# A nanobody against the helical face of an anti-sigma factor antagonist

A leucine near the end of a helix is the landmark of this site, offering a binder both a nonpolar side chain to lean on and a backbone to hydrogen-bond with. It belongs to an anti-sigma factor antagonist from Planctomycetota, and the binder is a nanobody of 113 residues. All structures and binding effects described here are computed, and none has been measured.

Target sequence: MKIETQQVGTVEVFKPIGTLVEDDATTFAQKLKRRLSSSSARVVLDLHEVPYVDSTAIEALLDAAEQMEQRTSRLRLVSVAPTVREVLELTGLSKRMQFFEQVQDAVRSFL

Starting nanobody: QVQLQESGGGLVQPGGSLRLSCAASGTGSRSIFLGWYRQAPGKERELVASILGNRLTNYAESVEGRFTISRDNVKNTLYLQMNSLKPEDTAMYYCRDILGGSWGQGTQVTVSS

Predicted complex (target, then binder):
Amino acid sequence: MKIETQQVGTVEVFKPIGTLVEDDATTFAQKLKRRLSSSSARVVLDLHEVPYVDSTAIEALLDAAEQMEQRTSRLRLVSVAPTVREVLELTGLSKRMQFFEQVQDAVRSFL
Amino acid sequence: QVQLQESGGGLVQPGGSLRLSCAASGTGSRSIFLGWYRQAPGKERELVASILGNRLTNYAESVEGRFTISRDNVKNTLYLQMNSLKPEDTAMYYCRDILGGSWGQGTQVTVSS
């Protein structure tokens, strides 16, 4: 599984590539947790190239959302495909996240 | 493929309570993002409540505070506790494996004086 990372100022843009199912979802979960391990981490999750997620990936997003809420913050998601967005809405996760169309907007949200 | 069987519907007075059950059987029913939907006459099916594992629940605004979704992993059964029922809750209620796409056959709930 490919995961691209990019630093934009103090913000790390975390970009998984491909379907987040089975082993790839597990790898995604582990790496996302690692990126969020610092209480001062500023992470933007770019899902532009993620067409589908399974329940493991959704649980990873829930873990991330809960961790950000403990810091009085919310996880920033960019370019979420309609199919993935629908699943996030059906779970109720969408209420606990911030959605952006562009990386630049998500990065600016930390200012 | 998961097979789903609902039960527990019936006729109840406004303000009353019912508990719906959904027995799940079949192969591959690990995971799970399950939900209750309902369909009133002349309307489309709508999500009432969903549960992801035993961790995250979600409710339609119209039922929040009155309905509670839960699951029993030993019995492989999904529940919907419906309290303070209103006439507008009258509908056919369906259980769904949301990611797998499977539906149950439905159980009728009628709230009428």

Numbering runs sequentially along each chain and follows no antibody scheme. The landmark is target Leu90, flanked by Val87, Glu89, Thr91, Gly92, Leu93 and Lys95. Another target helix contributes Ser55, Ile58, Glu59, Leu62, Asp63 and Glu66.

At the start, the nanobody meets Leu90 with Phe33 of CDR1, framework Leu47, and Ser50 and Asn58 of CDR2. Its Leu52, Arg55 and Leu56, also in CDR2, reach the other helix, as does Leu99 of CDR3. Substitutions always refer to the nanobody, and each variant is built on and compared with the reference, the best design so far.

## 1. F33W and N58M

With F33W and N58M, computed binding goes down sharply, and no reliable pose emerges. In the reference, binder Phe33 rests on target Leu90 and Thr91, while binder Asn58 hydrogen-bonds to target Lys95 and the backbone of Glu89 and Leu90. Methionine cannot reproduce those bonds and tryptophan needs more room, so either could be responsible.

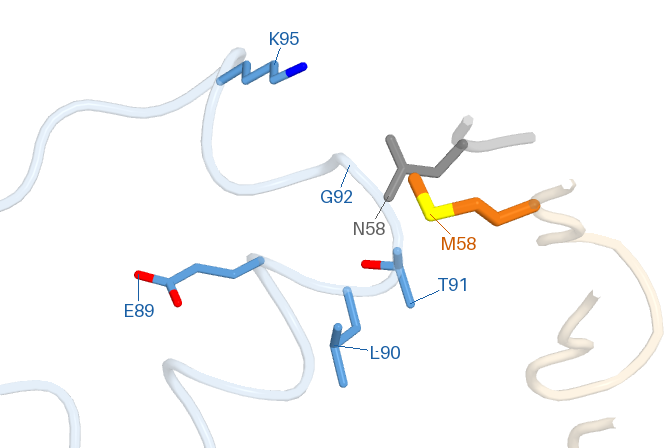
N58M beside target Glu89, Leu90 and Lys95, with the old side chain gray, the new one orange and target residues blue. In every panel, a dashed line is a polar contact in that particular model; the text follows the consensus of the predictions, so the two can differ.

## 2. S31P, L52F and R55V

Combining S31P, L52F and R55V sends computed binding far down. The complex is too uncertain to read. Binder Ser31 has no steady contact to lose, and Leu52 lies against target Ile58. The clearest chemical loss is at binder Arg55, whose salt bridges to target Asp63 and Glu66 are impossible for valine.

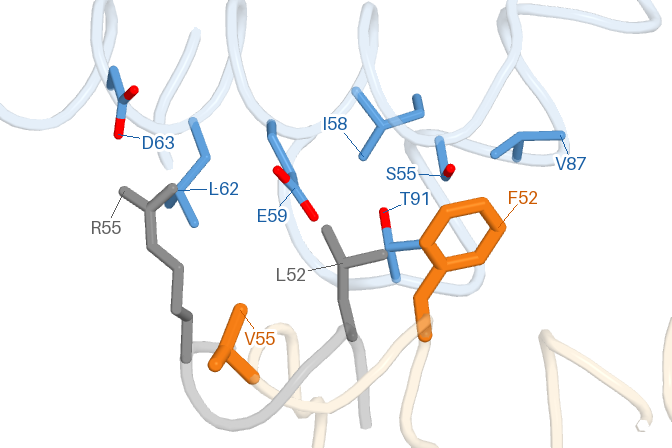
L52F and R55V near target Ile58, Leu62 and Asp63.

## 3. L52N and L56I

Computed binding goes down steeply for L52N with L56I, leaving no dependable placement. Asparagine puts a polar amide where binder Leu52 covers target Ile58. Binder Leu56 sits against target Leu62, Thr91 and Leu93, and isoleucine, which branches closer to the backbone, may fit that surface less well.

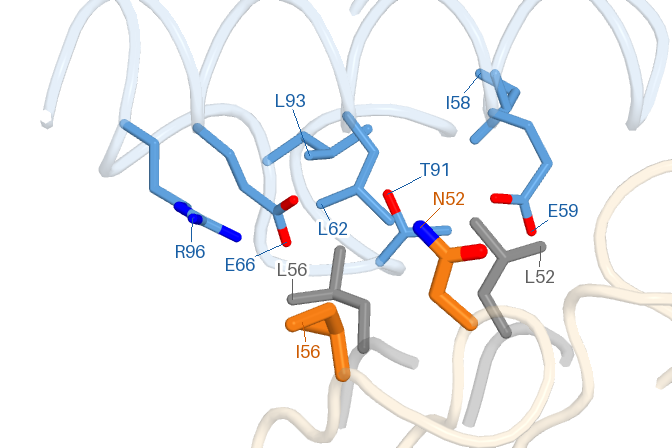
L56I and L52N among target Ile58, Leu62, Thr91 and Leu93.

## 4. N58I and L99I

N58I and L99I bring a large drop in computed binding, with the pose unresolved. Isoleucine lacks the amide through which binder Asn58 bonds to the target backbone. The other substitution reshapes binder Leu99, which touches target Ser55 and Val87, and the two effects cannot be separated.

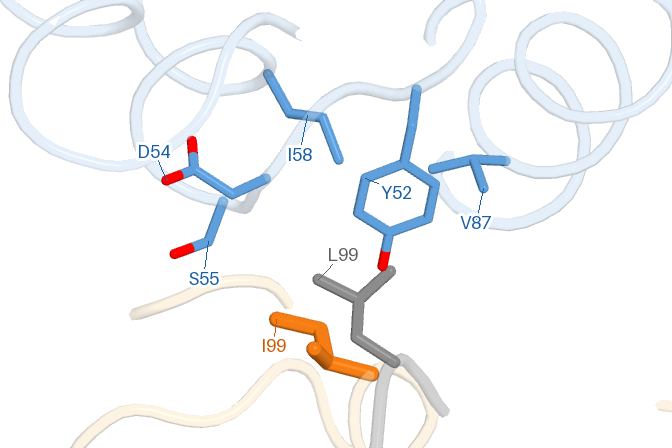
L99I near target Ser55, Ile58 and Val87, with the variant laid onto the reference pose.

## 5. L56Y, T57Q and L99Q

For L56Y, T57Q and L99Q together, computed binding goes far down and no trustworthy complex forms. Binder Thr57 only grazes target Thr91, but both leucines make nonpolar contacts. A bulky phenol beside target Leu62 and Leu93, or an amide beside Val87, plausibly disturbs that packing.

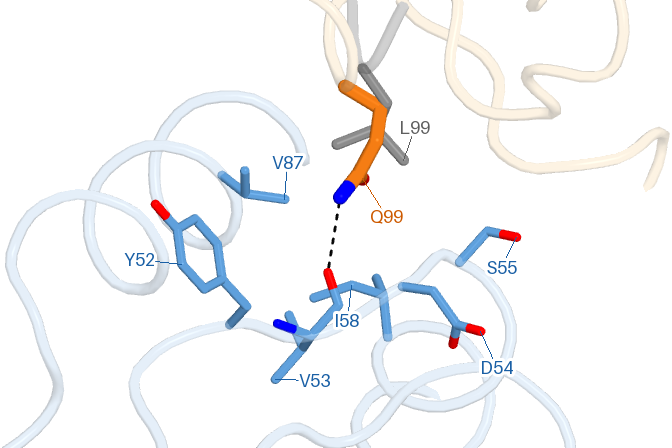
L99Q near target Ser55, Ile58 and Val87.

## 6. I32P and L52F

With I32P and L52F, computed binding goes up, and this variant becomes the reference. Binder Pro32 settles against target Ser55, where isoleucine made no steady contact. Binder Phe52 keeps the leucine's contact with target Ile58 and extends it to Ser55 and Glu59.

The broader ring may cover the helix better, and proline may stiffen CDR1, though neither is tested alone. Phe52 is evidently acceptable, which shifts suspicion in variant 2 toward its companions.

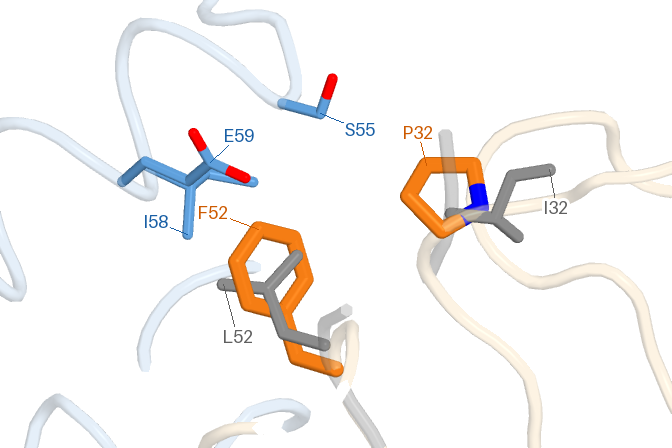
L52F and I32P against target Ser55, Ile58 and Glu59.

## 7. P32S, S50L and F52M

Computed binding goes down heavily with P32S, S50L and F52M. Binder Ser32 only brushes target Ser55, and Met52 does not reach it. Binder Leu50 touches target Leu90 but gives up serine's hydrogen bond to its backbone.

The neighbors shift too. Binder Phe33 and Leu47 leave target Leu90, and binder Asn58 loses its bond to Glu89. New hydrogen bonds from binder Ser31 to target Ser55, and a contact between Phe33 and target Val87, apparently do not compensate.

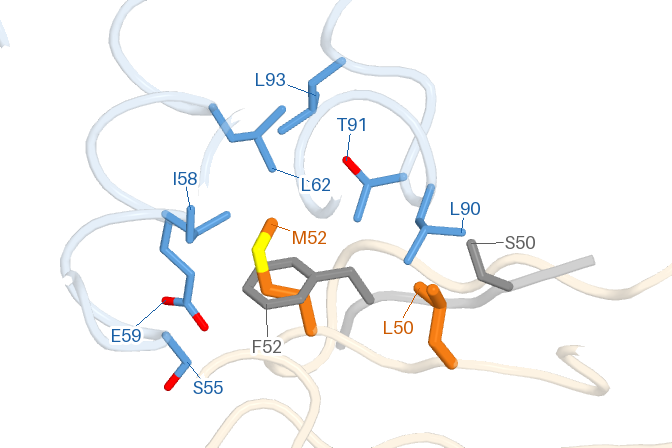
F52M and S50L near target Ser55, Ile58, Glu59 and Leu90.

## 8. P32T and F52W

P32T with F52W makes computed binding go down. Binder Thr32 loses proline's contact with target Ser55. Binder Trp52 retains the phenylalanine's partners, reaches target Thr91 and hydrogen-bonds to Glu59. The richer contacts do not yield a better design, perhaps because the proline matters more or the larger ring carries a cost of its own.

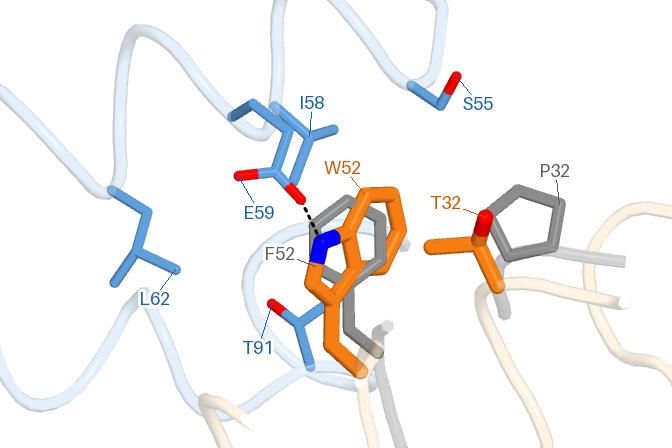
F52W and P32T near target Ser55, Ile58, Glu59 and Thr91.

## 9. F33Q and R55E

Under F33Q and R55E, computed binding goes down sharply and the pose is indeterminate. Glutamine replaces the binder's nonpolar cover over target Leu90 and Thr91. Glutamate reverses the charge facing target Asp63 and Glu66, probably turning attraction into repulsion.

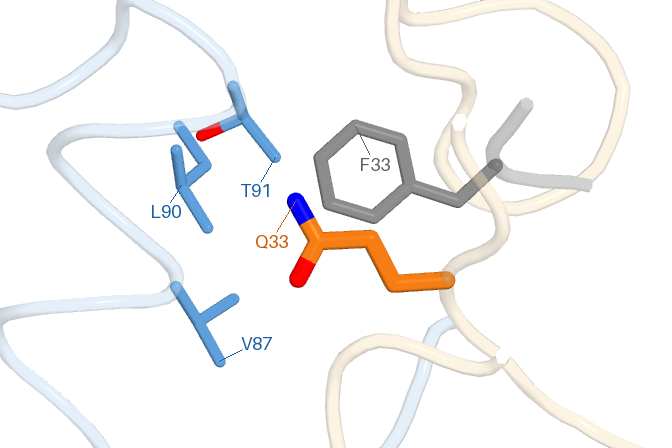
F33Q beside target Val87, Leu90 and Thr91.

## 10. F33L, R55Y and I98V

A large fall in computed binding follows F33L, R55Y and I98V. Binder Leu33 still meets target Leu90 and Thr91 and adds Val87, while Val98 in CDR3 makes firmer contact with Leu90. Binder Tyr55, however, only skims target Glu59 and Leu62, and the arginine's salt bridges are gone.

Binder Leu56 also loses target Leu93, and Asn58 loses its packing on Thr91 and Gly92. This loosening of CDR2 seems to outweigh the gains, which include binder Phe52 reaching target Thr91 and a salt bridge from binder Arg96 to target Glu86.

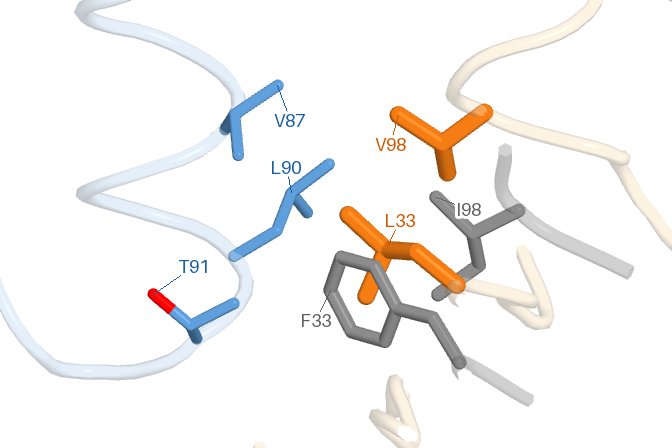
F33L and I98V beside target Val87, Leu90 and Thr91.

## 11. L56Y and Y59E

With L56Y and Y59E, computed binding goes far down, and the nanobody has no clear placement. Binder Tyr59 makes only glancing contact with target Lys95, so glutamate might seem a good partner for that lysine. Any benefit is hidden, possibly because tyrosine is too large for the space binder Leu56 fills between target Leu62, Thr91 and Leu93.

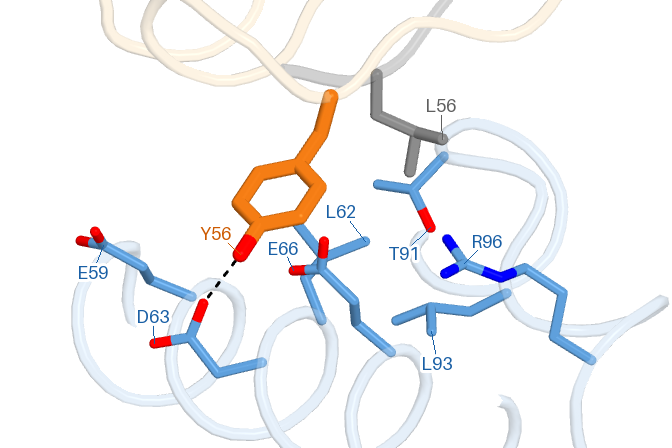
L56Y near target Leu62, Thr91 and Leu93.

## 12. F33N

F33N alone drives computed binding steeply down. Binder Phe33 covers target Leu90 and Thr91, whereas asparagine leaves both and merely grazes target Ser55. Here the loss belongs to one substitution, and it suggests that this position needs a nonpolar side chain long enough to reach the helix.

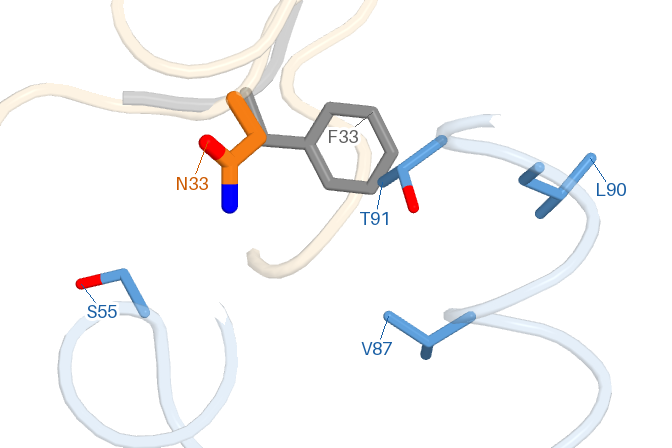
F33N with target Ser55, Val87, Leu90 and Thr91.

## 13. R55S, Y59E and I98L

Computed binding goes down by a wide margin for R55S, Y59E and I98L, with no credible pose. Binder Tyr59 and Ile98 have only marginal contacts in the reference. The likelier cause is serine, which has neither the charge nor the length that binder Arg55 uses to engage target Asp63 and Glu66.

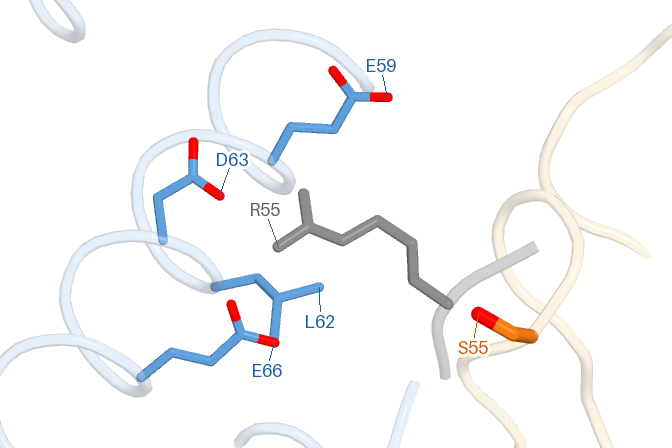
R55S facing target Leu62, Asp63 and Glu66, with the variant laid onto the reference pose.

## 14. R55Q and L56I

The pair R55Q and L56I takes computed binding far down and leaves the complex uncertain. Glutamine is fairly long and polar, but it cannot form salt bridges with the target's acids. Isoleucine again alters the shape presented to target Leu62 and Leu93, so both substitutions are suspect.

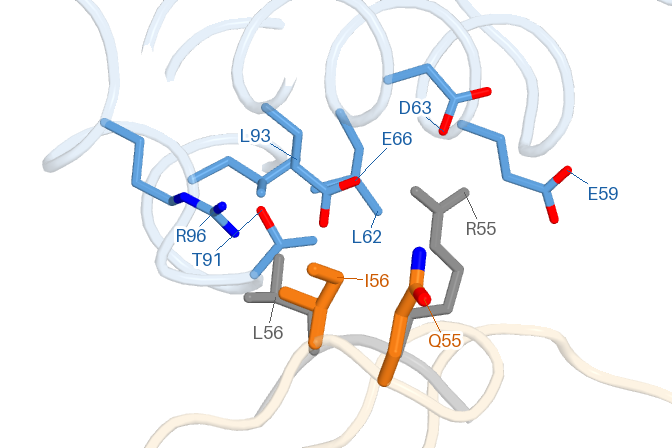
L56I and R55Q near target Leu62, Asp63, Glu66 and Leu93.

## 15. S50N and R55G

With S50N and R55G, computed binding goes down greatly, and no settled pose is found. Glycine removes the whole side chain that lies on target Leu62 and pairs with Asp63 and Glu66. Asparagine can hydrogen-bond, but may be too large to copy the bond from binder Ser50 to the backbone of target Leu90.

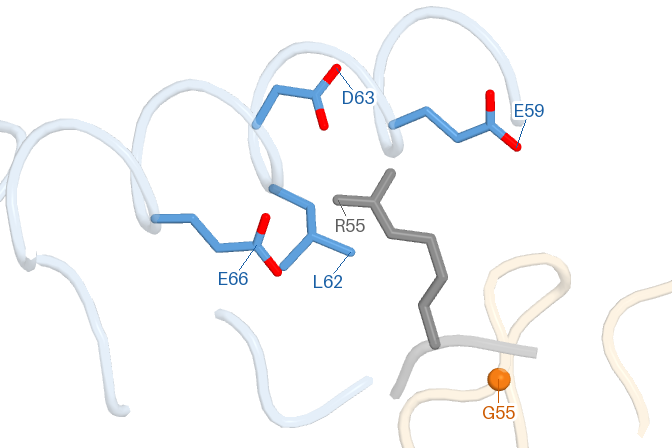
R55G facing target Leu62, Asp63 and Glu66, with the variant laid onto the reference pose.

## 16. G53R

Computed binding goes up with G53R, which joins Pro32 and Phe52 in the reference. Glycine at this CDR2 position makes no steady contact. Arginine hydrogen-bonds to target Ser55 and both lies against Glu59 and forms a salt bridge with it. The gain belongs to this substitution alone, probably because it adds a complementary charge without removing an existing side chain.

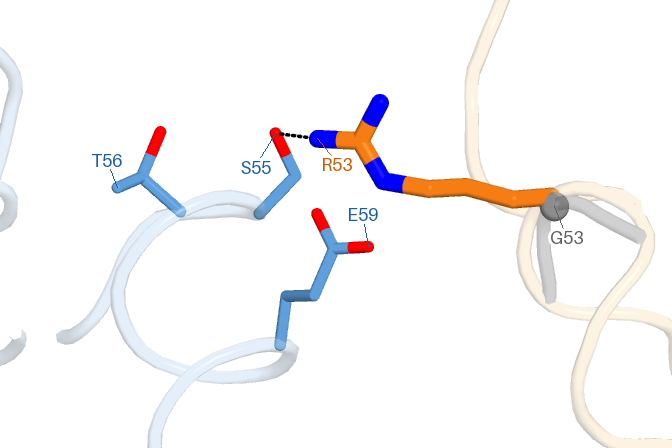
G53R beside target Ser55, Thr56 and Glu59.

## 17. S31P, F33L and T57A

S31P, F33L and T57A together make computed binding go up, and all are carried forward. Neither binder Pro31 nor Ala57 touches the target steadily. Binder Leu33 keeps target Thr91 but loses Leu90, and binder Leu99 withdraws from target Ser55 and Ile58.

The contacts do not explain the gain, although a second proline may help preorganize CDR1. Since Pro31 and Leu33 are tolerated here, the losses in variants 2 and 10 point more strongly to the replacement of binder Arg55.

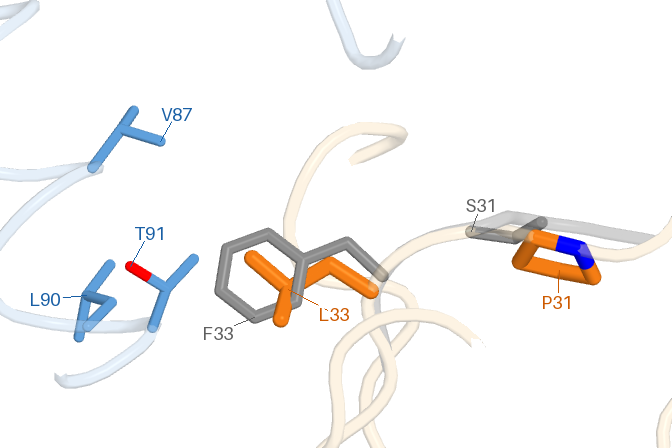
F33L and S31P with target Val87, Leu90 and Thr91.

## 18. F52W, R53V and L56F

For F52W, R53V and L56F, computed binding goes down sharply, without a reliable pose. Valine forfeits the bonds from binder Arg53 to target Ser55 and Glu59. Binder Phe52 and Leu56 both touch target Leu62 in this reference, so enlarging them together may also crowd the interface.

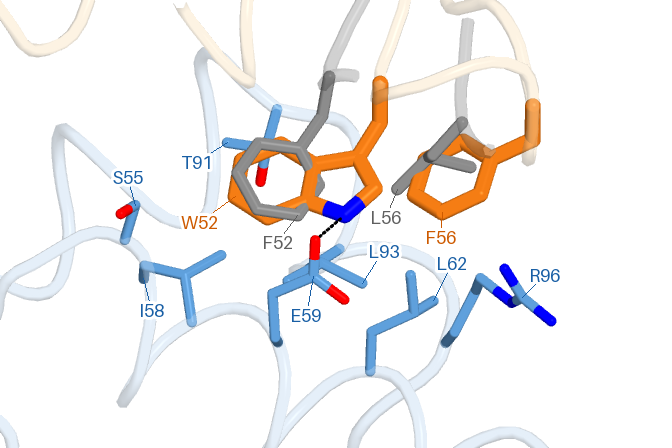
F52W and L56F near target Ile58, Leu62, Thr91 and Leu93.

## 19. R55K and Y59F

R55K and Y59F send computed binding far down. In the reference, binder Arg55 now bridges target Glu59 as well as Asp63 and Glu66. Lysine keeps the latter pair but misses Glu59. Binder Phe59 loses the tyrosine's faint touch on target Lys95, and binder Leu56 slips off Leu62, while Leu99 regains target Ser55.

Arginine's broad guanidinium group may span the acids better than lysine's single amine, although Y59F could share the blame.

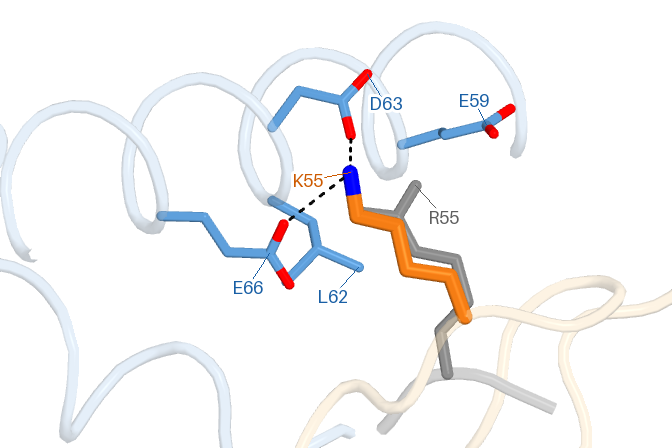
R55K facing target Glu59, Leu62, Asp63 and Glu66.

## What the target asks of a binder

The best design is variant 17, carrying S31P, I32P, F33L, L52F, G53R and T57A. Its computed binding is far above that of the start, and its interface is predicted with confidence.

Final nanobody: QVQLQESGGGLVQPGGSLRLSCAASGTGSRPPLLGWYRQAPGKERELVASIFRNRLANYAESVEGRFTISRDNVKNTLYLQMNSLKPEDTAMYYCRDILGGSWGQGTQVTVSS

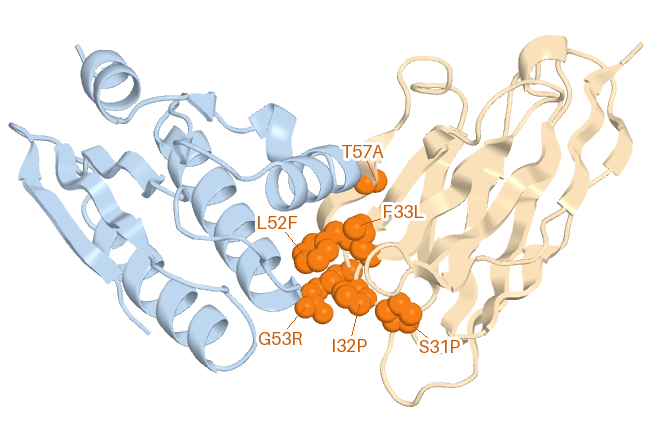
The whole final complex, with the target pale blue, the binder pale orange and side chains that differ from the start as orange spheres.

The predictions favor an interface carried mainly by CDR2. The target's acidic strip of Glu59, Asp63 and Glu66 is best met by arginines at binder positions 53 and 55. Beside them, binder Phe52 covers target Ile58 and its neighbors, and Leu56 fits against Leu62, Thr91 and Leu93.

Around target Leu90, the predictions favor keeping binder Ser50 and Asn58 for backbone hydrogen bonds, with nonpolar support from Leu47, Leu99 and a leucine or phenylalanine at position 33. Prolines at binder positions 31 and 32 accompany gains, though neither is tested alone.

The clearest thing to avoid is a small polar residue at binder position 33. Every variant that replaces binder Ser50, Arg55, Leu56 or Asn58 also loses heavily in computed binding, always alongside other substitutions. Even similar replacements, such as lysine for Arg55 or isoleucine for Leu56, therefore deserve caution.